# Nanobody swaps against an SCP2 domain-containing protein

The target is an SCP2 domain-containing protein from a Euryarchaeota archaeon.

Target sequence: MSKMFTEEWFHSFCEMINGDKRYNSNGKGWLWDVDFVIRGDENSNAIKPGLNVRARLKLRDGRCEGVELVKREMERRDGYVIEGKASTWEGVIEGRMTIINAILKGDLSVTGNMRKLTEYILAANDLVRIARMVK

Starting nanobody, numbered sequentially along the chain: QVQLVESGGGLVRPGGSLRLSCAASGSIFSRLALGWYRQAPGKQRELVARIGHIGVIEYADSVKGRFTISRDNAKNAVYLQMNSLKPEDTAVYYCNALDYMRGGLQYWGQGTQVTVSS

Backbone model:
Amino acid sequence: MSKMFTEEWFHSFCEMINGDKRYNSNGKGWLWDVDFVIRGDENSNAIKPGLNVRARLKLRDGRCEGVELVKREMERRDGYVIEGKASTWEGVIEGRMTIINAILKGDLSVTGNMRKLTEYILAANDLVRIARMVK
Amino acid sequence: QVQLVESGGGLVRPGGSLRLSCAASGSIFSRLALGWYRQAPGKQRELVARIGHIGVIEYADSVKGRFTISRDNAKNAVYLQMNSLKPEDTAVYYCNALDYMRGGLQYWGQGTQVTVSS
Repeated sequence: MSKMFTEEWFHSFCEMINGDKRYNSNGKGWLWDVDFVIRGDENSNAIKPGLNVRARLKLRDGRCEGVELVKREMERRDGYVIEGKASTWEGVIEGRMTIINAILKGDLSVTGNMRKLTEYILAANDLVRIARMVK
Repeated sequence: QVQLVESGGGLVRPGGSLRLSCAASGSIFSRLALGWYRQAPGKQRELVARIGHIGVIEYADSVKGRFTISRDNAKNAVYLQMNSLKPEDTAVYYCNALDYMRGGLQYWGQGTQVTVSS
């Protein structure tokens, strides 16, 4: 079983996205990369303070075409960035809070078109559900 | 680099069966998602089946229940068992390997012809 937010974890996550019929349907029409930025913190079980993970998922039309672990300082991007502490991400994935509530409270920050993102909230909830099941 | 070599194509009557094999070279085979695509004349290449690194399987709706994909990591091989073949399954079948962690980098075989005809 891969530890959360590792390279192997994202590998499995992308593969599981492609096998999930609900996400395959609810994600249709989505055409933008999404960067998940996880900042390590003292309350995290997965990522220590001072360490960061940035994973770019090539999400396209209800599928994950690939993942790339990229440098923290991103330039020349056309997609979305969702960023927060590792402990916040863990709470969302484990079901202690919804992703939309974490965003509304400012615990996760979003760079990108929020109107478009909210149109795909069911797909976002599917991604959280899939993430919870990654082994 | 990953190299893929298909075999097992041929001519078969409707209702018949074929088994495609794809031998892969490369040290990272077990980390790849492996699959089969097909392309009929005048049509776009389409995914037929894929089996991922952790064993997640996808099938095109048109082949579900008739085709079975499997992989053997010890032999660096992926297989497609095609049963109940129809004329609509006629196409060139391509072995495909996908490395999700390298931005979705794909490797392709040269293809093997499958023809289903009475």

All structures and outcomes here are computed rather than measured, so real binding may differ.

## Tyr100→Leu, Gly103→Glu, Gly104→Trp

These three CDR3 swaps are expected to reduce affinity sharply, and the starting nanobody remains the working design. Its Tyr100 lies against target helix residues His11, Cys14 and Glu15 and hydrogen-bonds to Asn18, while the backbones of Tyr100 and Gly103 pair with target Val67. The mutant has no reliable modelled position. Losing the ring or crowding the target strand could be responsible.

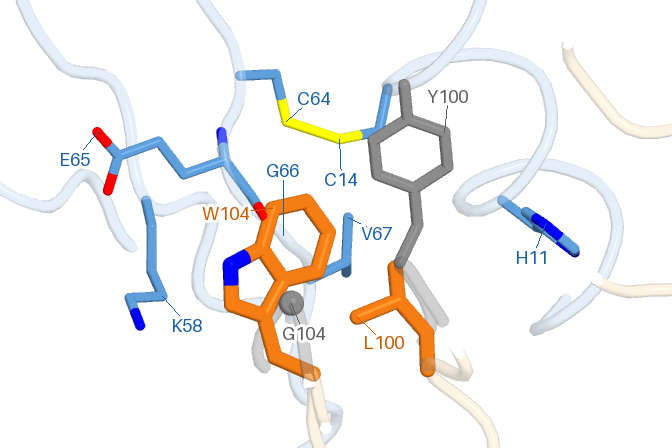
Tyr100→Leu and Gly104→Trp overlaid on the earlier pose, with old side chains gray, new ones orange, and target residues including His11, Cys14 and Val67 blue. These views use one predicted model apiece and draw its polar contacts as dashes; the text goes by what most predictions agree on, which may be fewer bonds.

## Gly55→Arg, Tyr100→Arg, Met101→Arg

With three new arginines, predicted binding is far weaker, and the swaps are dropped. In the working design, Gly55 makes a backbone hydrogen bond with target Glu15, and Met101 rests on target Glu7, His11 and Val67. The mutant's contacts are uncertain, but despite nearby glutamates, charged side chains may be poor substitutes for tyrosine and methionine packing.

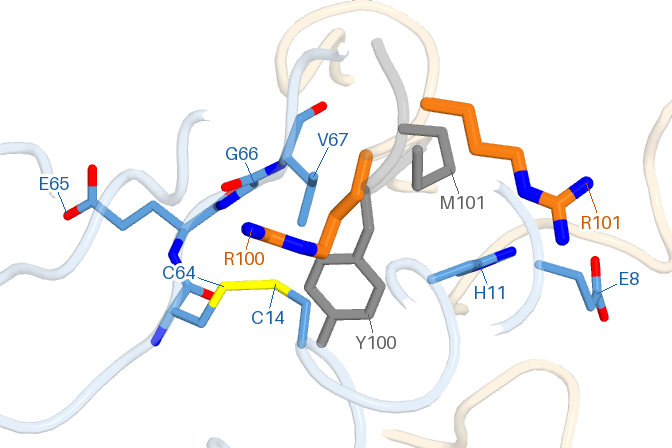
Tyr100→Arg and Met101→Arg overlaid on the earlier pose, near target His11, Cys14 and Val67.

## Arg31→Lys, His53→Phe

Predicted affinity falls with this pair, so neither is kept. Arg31 in CDR1 has a backbone hydrogen bond with target His11, whereas lysine only grazes that residue. In CDR2, Phe53 still lies against target His11 and adds packing on Glu15, but its nonpolar ring cannot make histidine's hydrogen bond to target Glu8. Either lost bond may contribute.

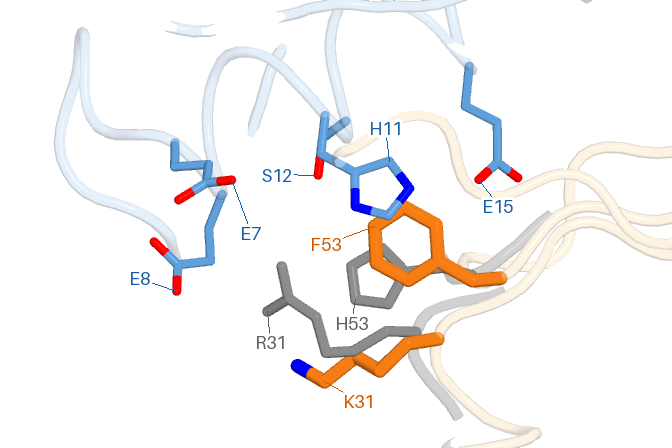
His53→Phe and Arg31→Lys beside target Glu8, His11 and Glu15.

## Gly52→Arg, Gly103→Asn

Replacing these glycines is predicted to be highly damaging, leaving the working design unchanged. Gly52 only brushes target Glu15, while Gly103 makes backbone hydrogen bonds with target Lys58 and Val67. The mutant cannot be placed with confidence. Glycine allows close approach and unusual backbone angles, and either site may depend on that.

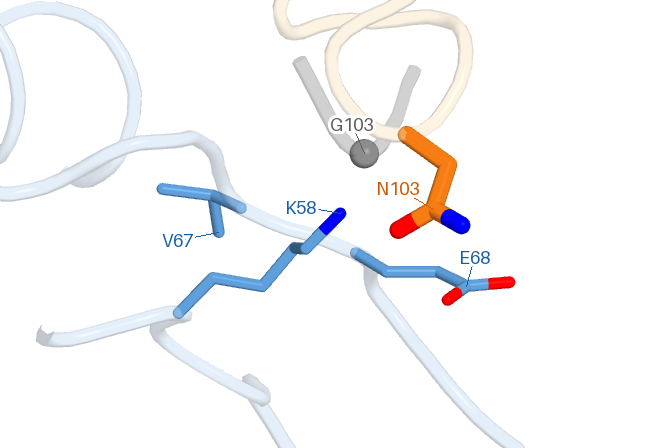
Gly103→Asn overlaid on the earlier pose, beside target Lys58, Val67 and Glu68.

## His53→Phe, Ile54→Thr, Leu98→Ile

Predicted affinity falls steeply for this mutant, which is set aside. The working design's Ile54 covers target Ser12, Glu15 and Met16, whereas Leu98 scarcely reaches target Glu65. No dependable complex emerges. The smaller, more polar threonine may cover the helix poorly, although its effect cannot be separated from the other swaps.

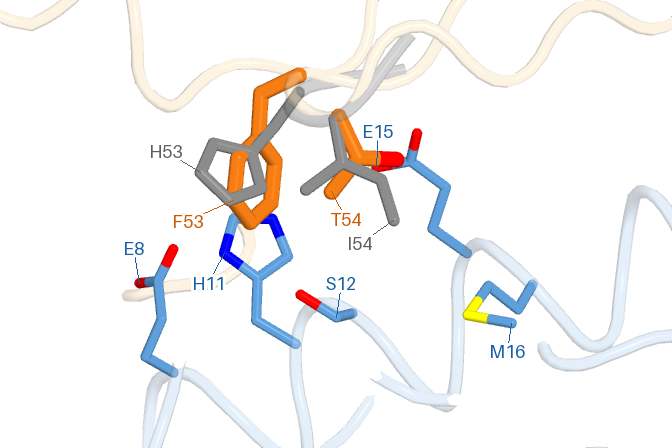
His53→Phe and Ile54→Thr overlaid on the earlier pose, along target Glu8, His11, Ser12, Glu15 and Met16.

## Gly52→Ile, Gly103→Leu

This hydrophobic pair is predicted to be strongly deleterious and is discarded. The glycines sit by target Glu15 and the Val67 strand respectively, but where their replacements lie is unclear. Since polar side chains at the same sites also fare badly, bulk or lost flexibility seems a likelier cause than polarity.

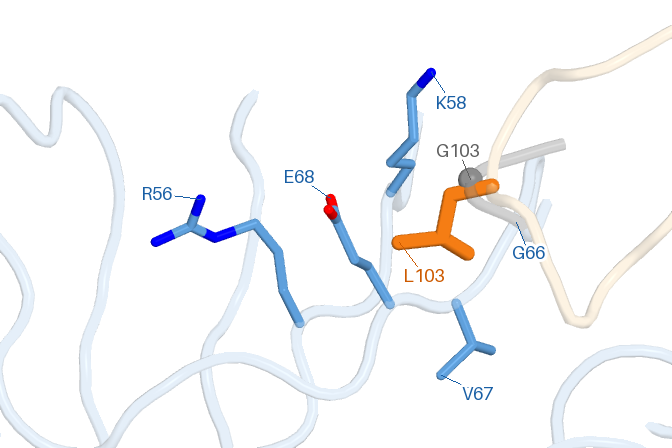
Gly103→Leu overlaid on the earlier pose, near target Lys58, Val67 and Glu68.

## His53→Phe, Ile54→Leu, Asp99→Tyr

Together these swaps are expected to enhance affinity, and the mutant becomes the working design. Phe53 gives up the hydrogen bond to target Glu8 but spreads across His11, Ser12 and Glu15. Leu54 stays against target Ser12 and Glu15 while losing Met16. Where Asp99 has no consistent contact, Tyr99 rests on target His11.

Elsewhere in CDR3, Met101 gains packing on target Leu69, and Arg102 pairs backbones with target Val67. Broader coverage of the helix and better strand pairing may explain the gain. Phe53 also appears in two mutants with weaker predicted binding, so its companion swaps evidently matter.

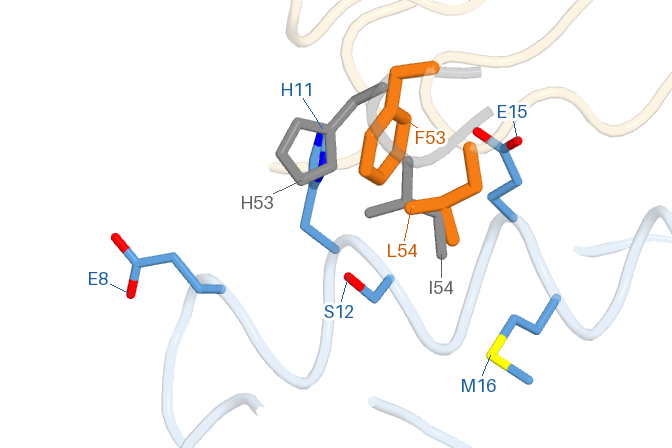
His53→Phe and Ile54→Leu beside target Glu8, His11, Ser12, Glu15 and Met16.

## Phe53→Val, Tyr99→Phe, Gly103→Ser

Against the new working design, predicted binding is much weaker, and none of these swaps is retained. The mutant's placement is unreliable. Valine probably cannot span target His11, Ser12 and Glu15 as Phe53 does, and even serine might disturb Gly103's pairing with target Val67. Phe99 keeps a ring but lacks the hydroxyl, with unknown effect.

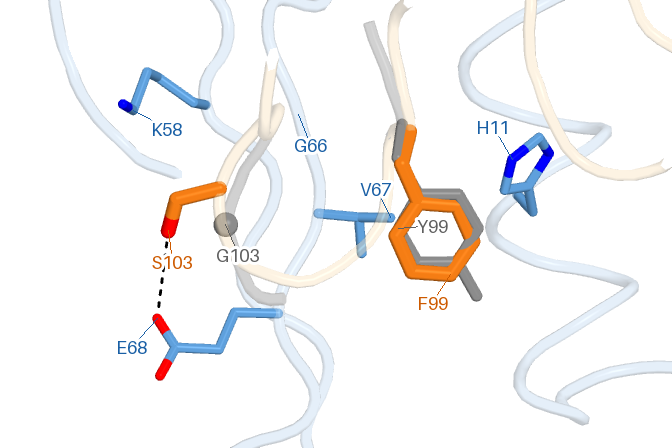
Gly103→Ser and Tyr99→Phe with target His11, Lys58 and Val67.

## Phe53→Tyr, Gly55→Pro, Gly103→Arg

This combination is expected to reduce affinity greatly, so the working design stands. Without a trustworthy complex, the cause is open. Proline restricts the backbone and lacks an amide hydrogen, which could disrupt the bond Gly55 makes with target Glu15. Arg103 would also bring bulk and positive charge near target Lys58.

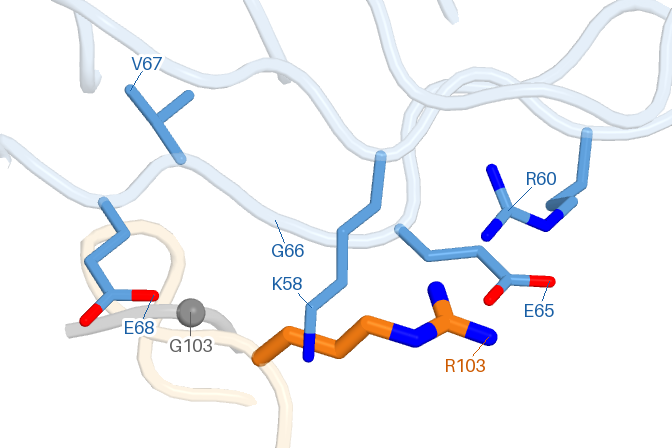
Gly103→Arg overlaid on the earlier pose, near target Lys58, Arg60 and Val67.

## Gly52→Asn, Gly104→Leu

The two swaps are predicted to be severely damaging and are not carried forward. Gly52 has only marginal contact with target Glu15, as does Gly104 with target Glu65, Gly66 and Val67. The mutant finds no convincing fit, which such faint contacts do not explain. One or both glycines may support loop shape.

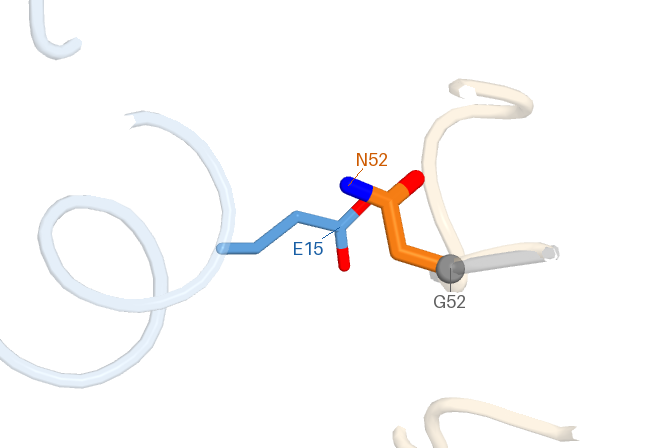
Gly52→Asn overlaid on the earlier pose, beside target Glu15.

## Gly55→Thr, Tyr100→Thr, Gly104→Lys

Here predicted affinity falls far below that of the working design, which is retained. The new contacts are uncertain, but threonine seems too short to replace Tyr100 across target His11, Cys14, Glu15 and Asn18. Adding side chains at the glycines beside target Glu15 and the strand may compound the loss.

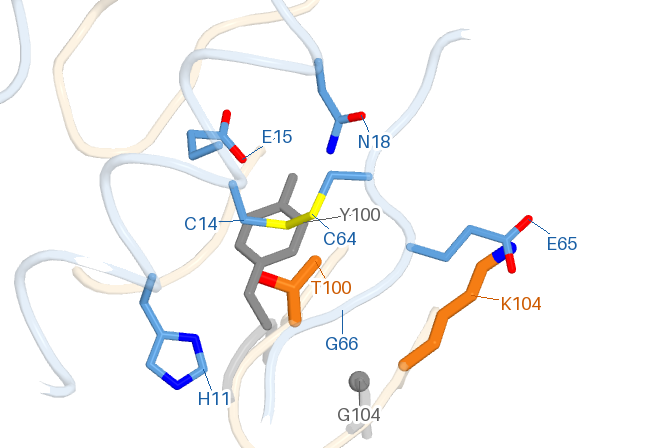
Tyr100→Thr and Gly104→Lys with target His11, Cys14, Asn18 and Glu65.

## Arg31→Lys, Gly55→Asn, Tyr99→Gly

Predicted binding is far weaker for this mutant, and it is dropped. In the working design, Arg31 and Tyr99 both engage target His11, and Gly55 bonds with target Glu15. No clear binding arrangement remains. Removing the ring at 99 plausibly uncovers part of that histidine, though either other swap could also matter.

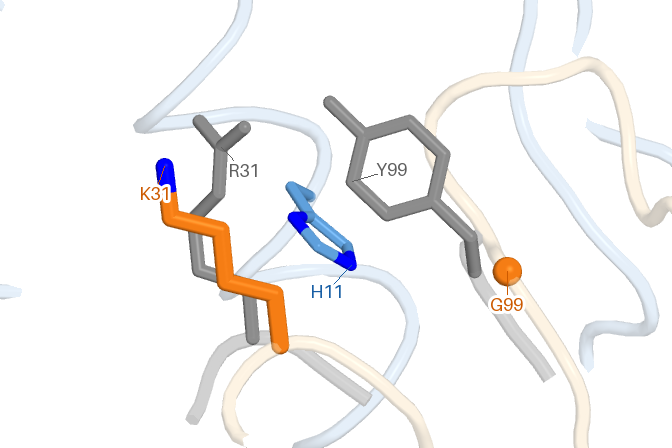
Arg31→Lys and Tyr99→Gly around target His11.

## Leu54→Phe, Tyr100→Gln

This pair is predicted to be highly deleterious and is not adopted. The mutant's modelled position is too doubtful to assign contacts. Glutamine can form hydrogen bonds but lacks the flat ring that Tyr100 sets against the target helix. Phenylalanine may also fit poorly where Leu54 meets target Ser12 and Glu15.

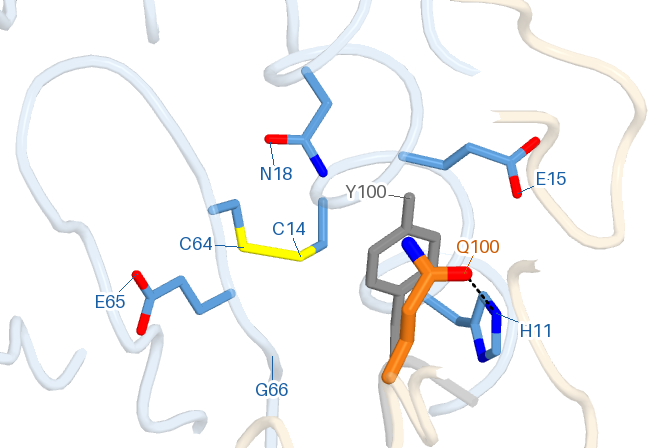
Tyr100→Gln beside target His11, Cys14, Glu15 and Asn18.

## Leu54→Ser, Tyr99→Asp

Introducing these small polar residues is expected to reduce affinity markedly, so Leu54 and Tyr99 stay. Between them, those two cover target His11, Ser12 and Glu15, whereas the mutant has no well-defined interface. Asp99 is compatible with the starting complex, which casts suspicion on serine's reduced packing surface, but that swap is not tested alone.

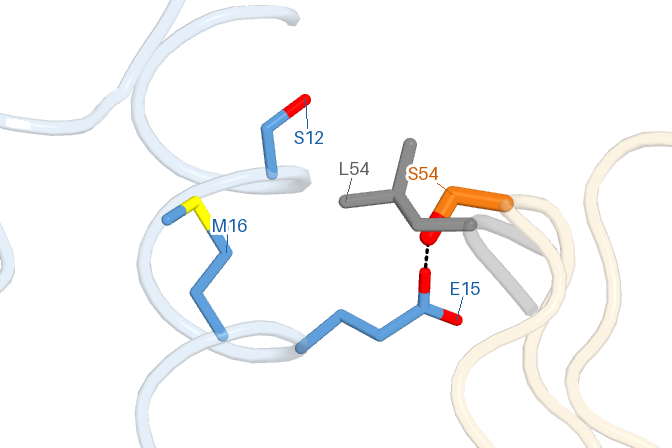
Leu54→Ser beside target Ser12, Glu15 and Met16.

## Val56→Ala, Arg102→Tyr

Predicted affinity rises with these swaps, and both enter the working design. Val56 lies against target Glu15 and Gly19, with a backbone hydrogen bond to the former, while alanine merely skims Gly19. Tyr102 preserves the backbone pairing with target Val67 and adds a hydrogen bond to target Glu7.

Nearby, Leu54 now reaches target Met16, and Tyr100 gains a hydrogen bond to target Glu15 and a backbone one with His11. The loops may settle more closely onto the helix, outweighing the lost valine contacts, but neither swap can be credited individually.

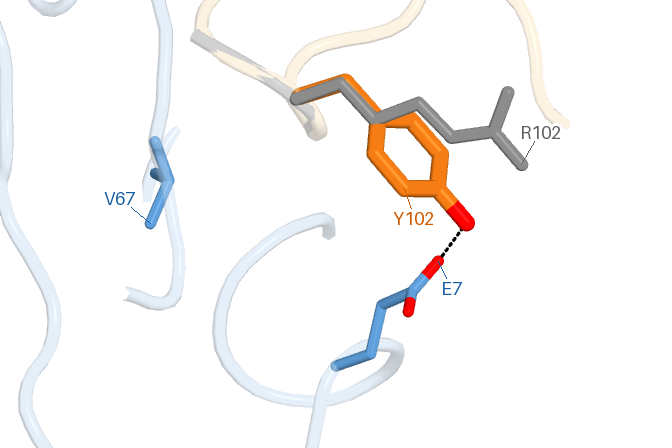
Arg102→Tyr with target Glu7 and Val67.

## The resulting design

The best design overall carries His53→Phe, Ile54→Leu, Val56→Ala, Asp99→Tyr and Arg102→Tyr. Its predicted binding is stronger than the starting nanobody's, and its interface is confidently modelled.

Final sequence: QVQLVESGGGLVRPGGSLRLSCAASGSIFSRLALGWYRQAPGKQRELVARIGFLGAIEYADSVKGRFTISRDNAKNAVYLQMNSLKPEDTAVYYCNALYYMYGGLQYWGQGTQVTVSS

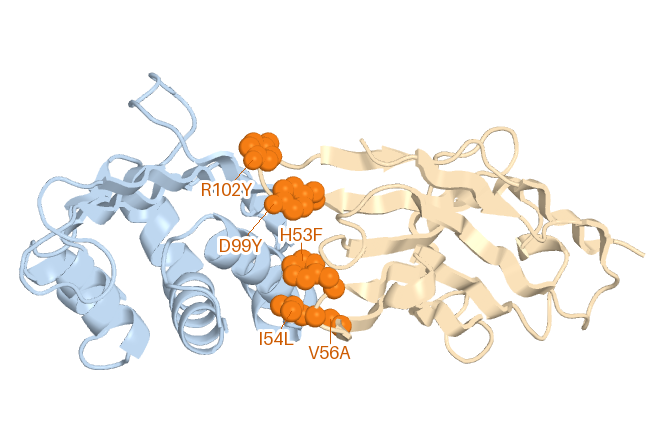
The whole final complex, with the target pale blue, the nanobody pale orange, and side chains that differ from the start as orange spheres.

## What the predictions favor

The predictions favor aromatic and hydrophobic coverage of the target helix around His11 and Glu15. The nanobody supplies this with rings at 53, 99 and 100, a branched aliphatic residue at 54, and Met101, whose flexible side chain reaches both target Phe10 in the helix and Val67 and Leu69 in the strand.

Polar contacts complete the interface. The backbones of nanobody residues 100, 102 and 103 pair with target Val67, Tyr100 hydrogen-bonds to target Glu15 and Asn18, and Tyr102 to target Glu7. Arg31 keeps its backbone bond with target His11, and nanobody Glu58 forms a salt bridge with target Arg63. A small side chain suffices at 56 in this setting.

The predictions disfavor replacing Tyr100, putting a small polar residue at 54, or adding side chains at nanobody glycines 52, 55, 103 and 104. Every mutant with such a change has far weaker predicted binding, although each carries several swaps, so no single position is shown to be indispensable.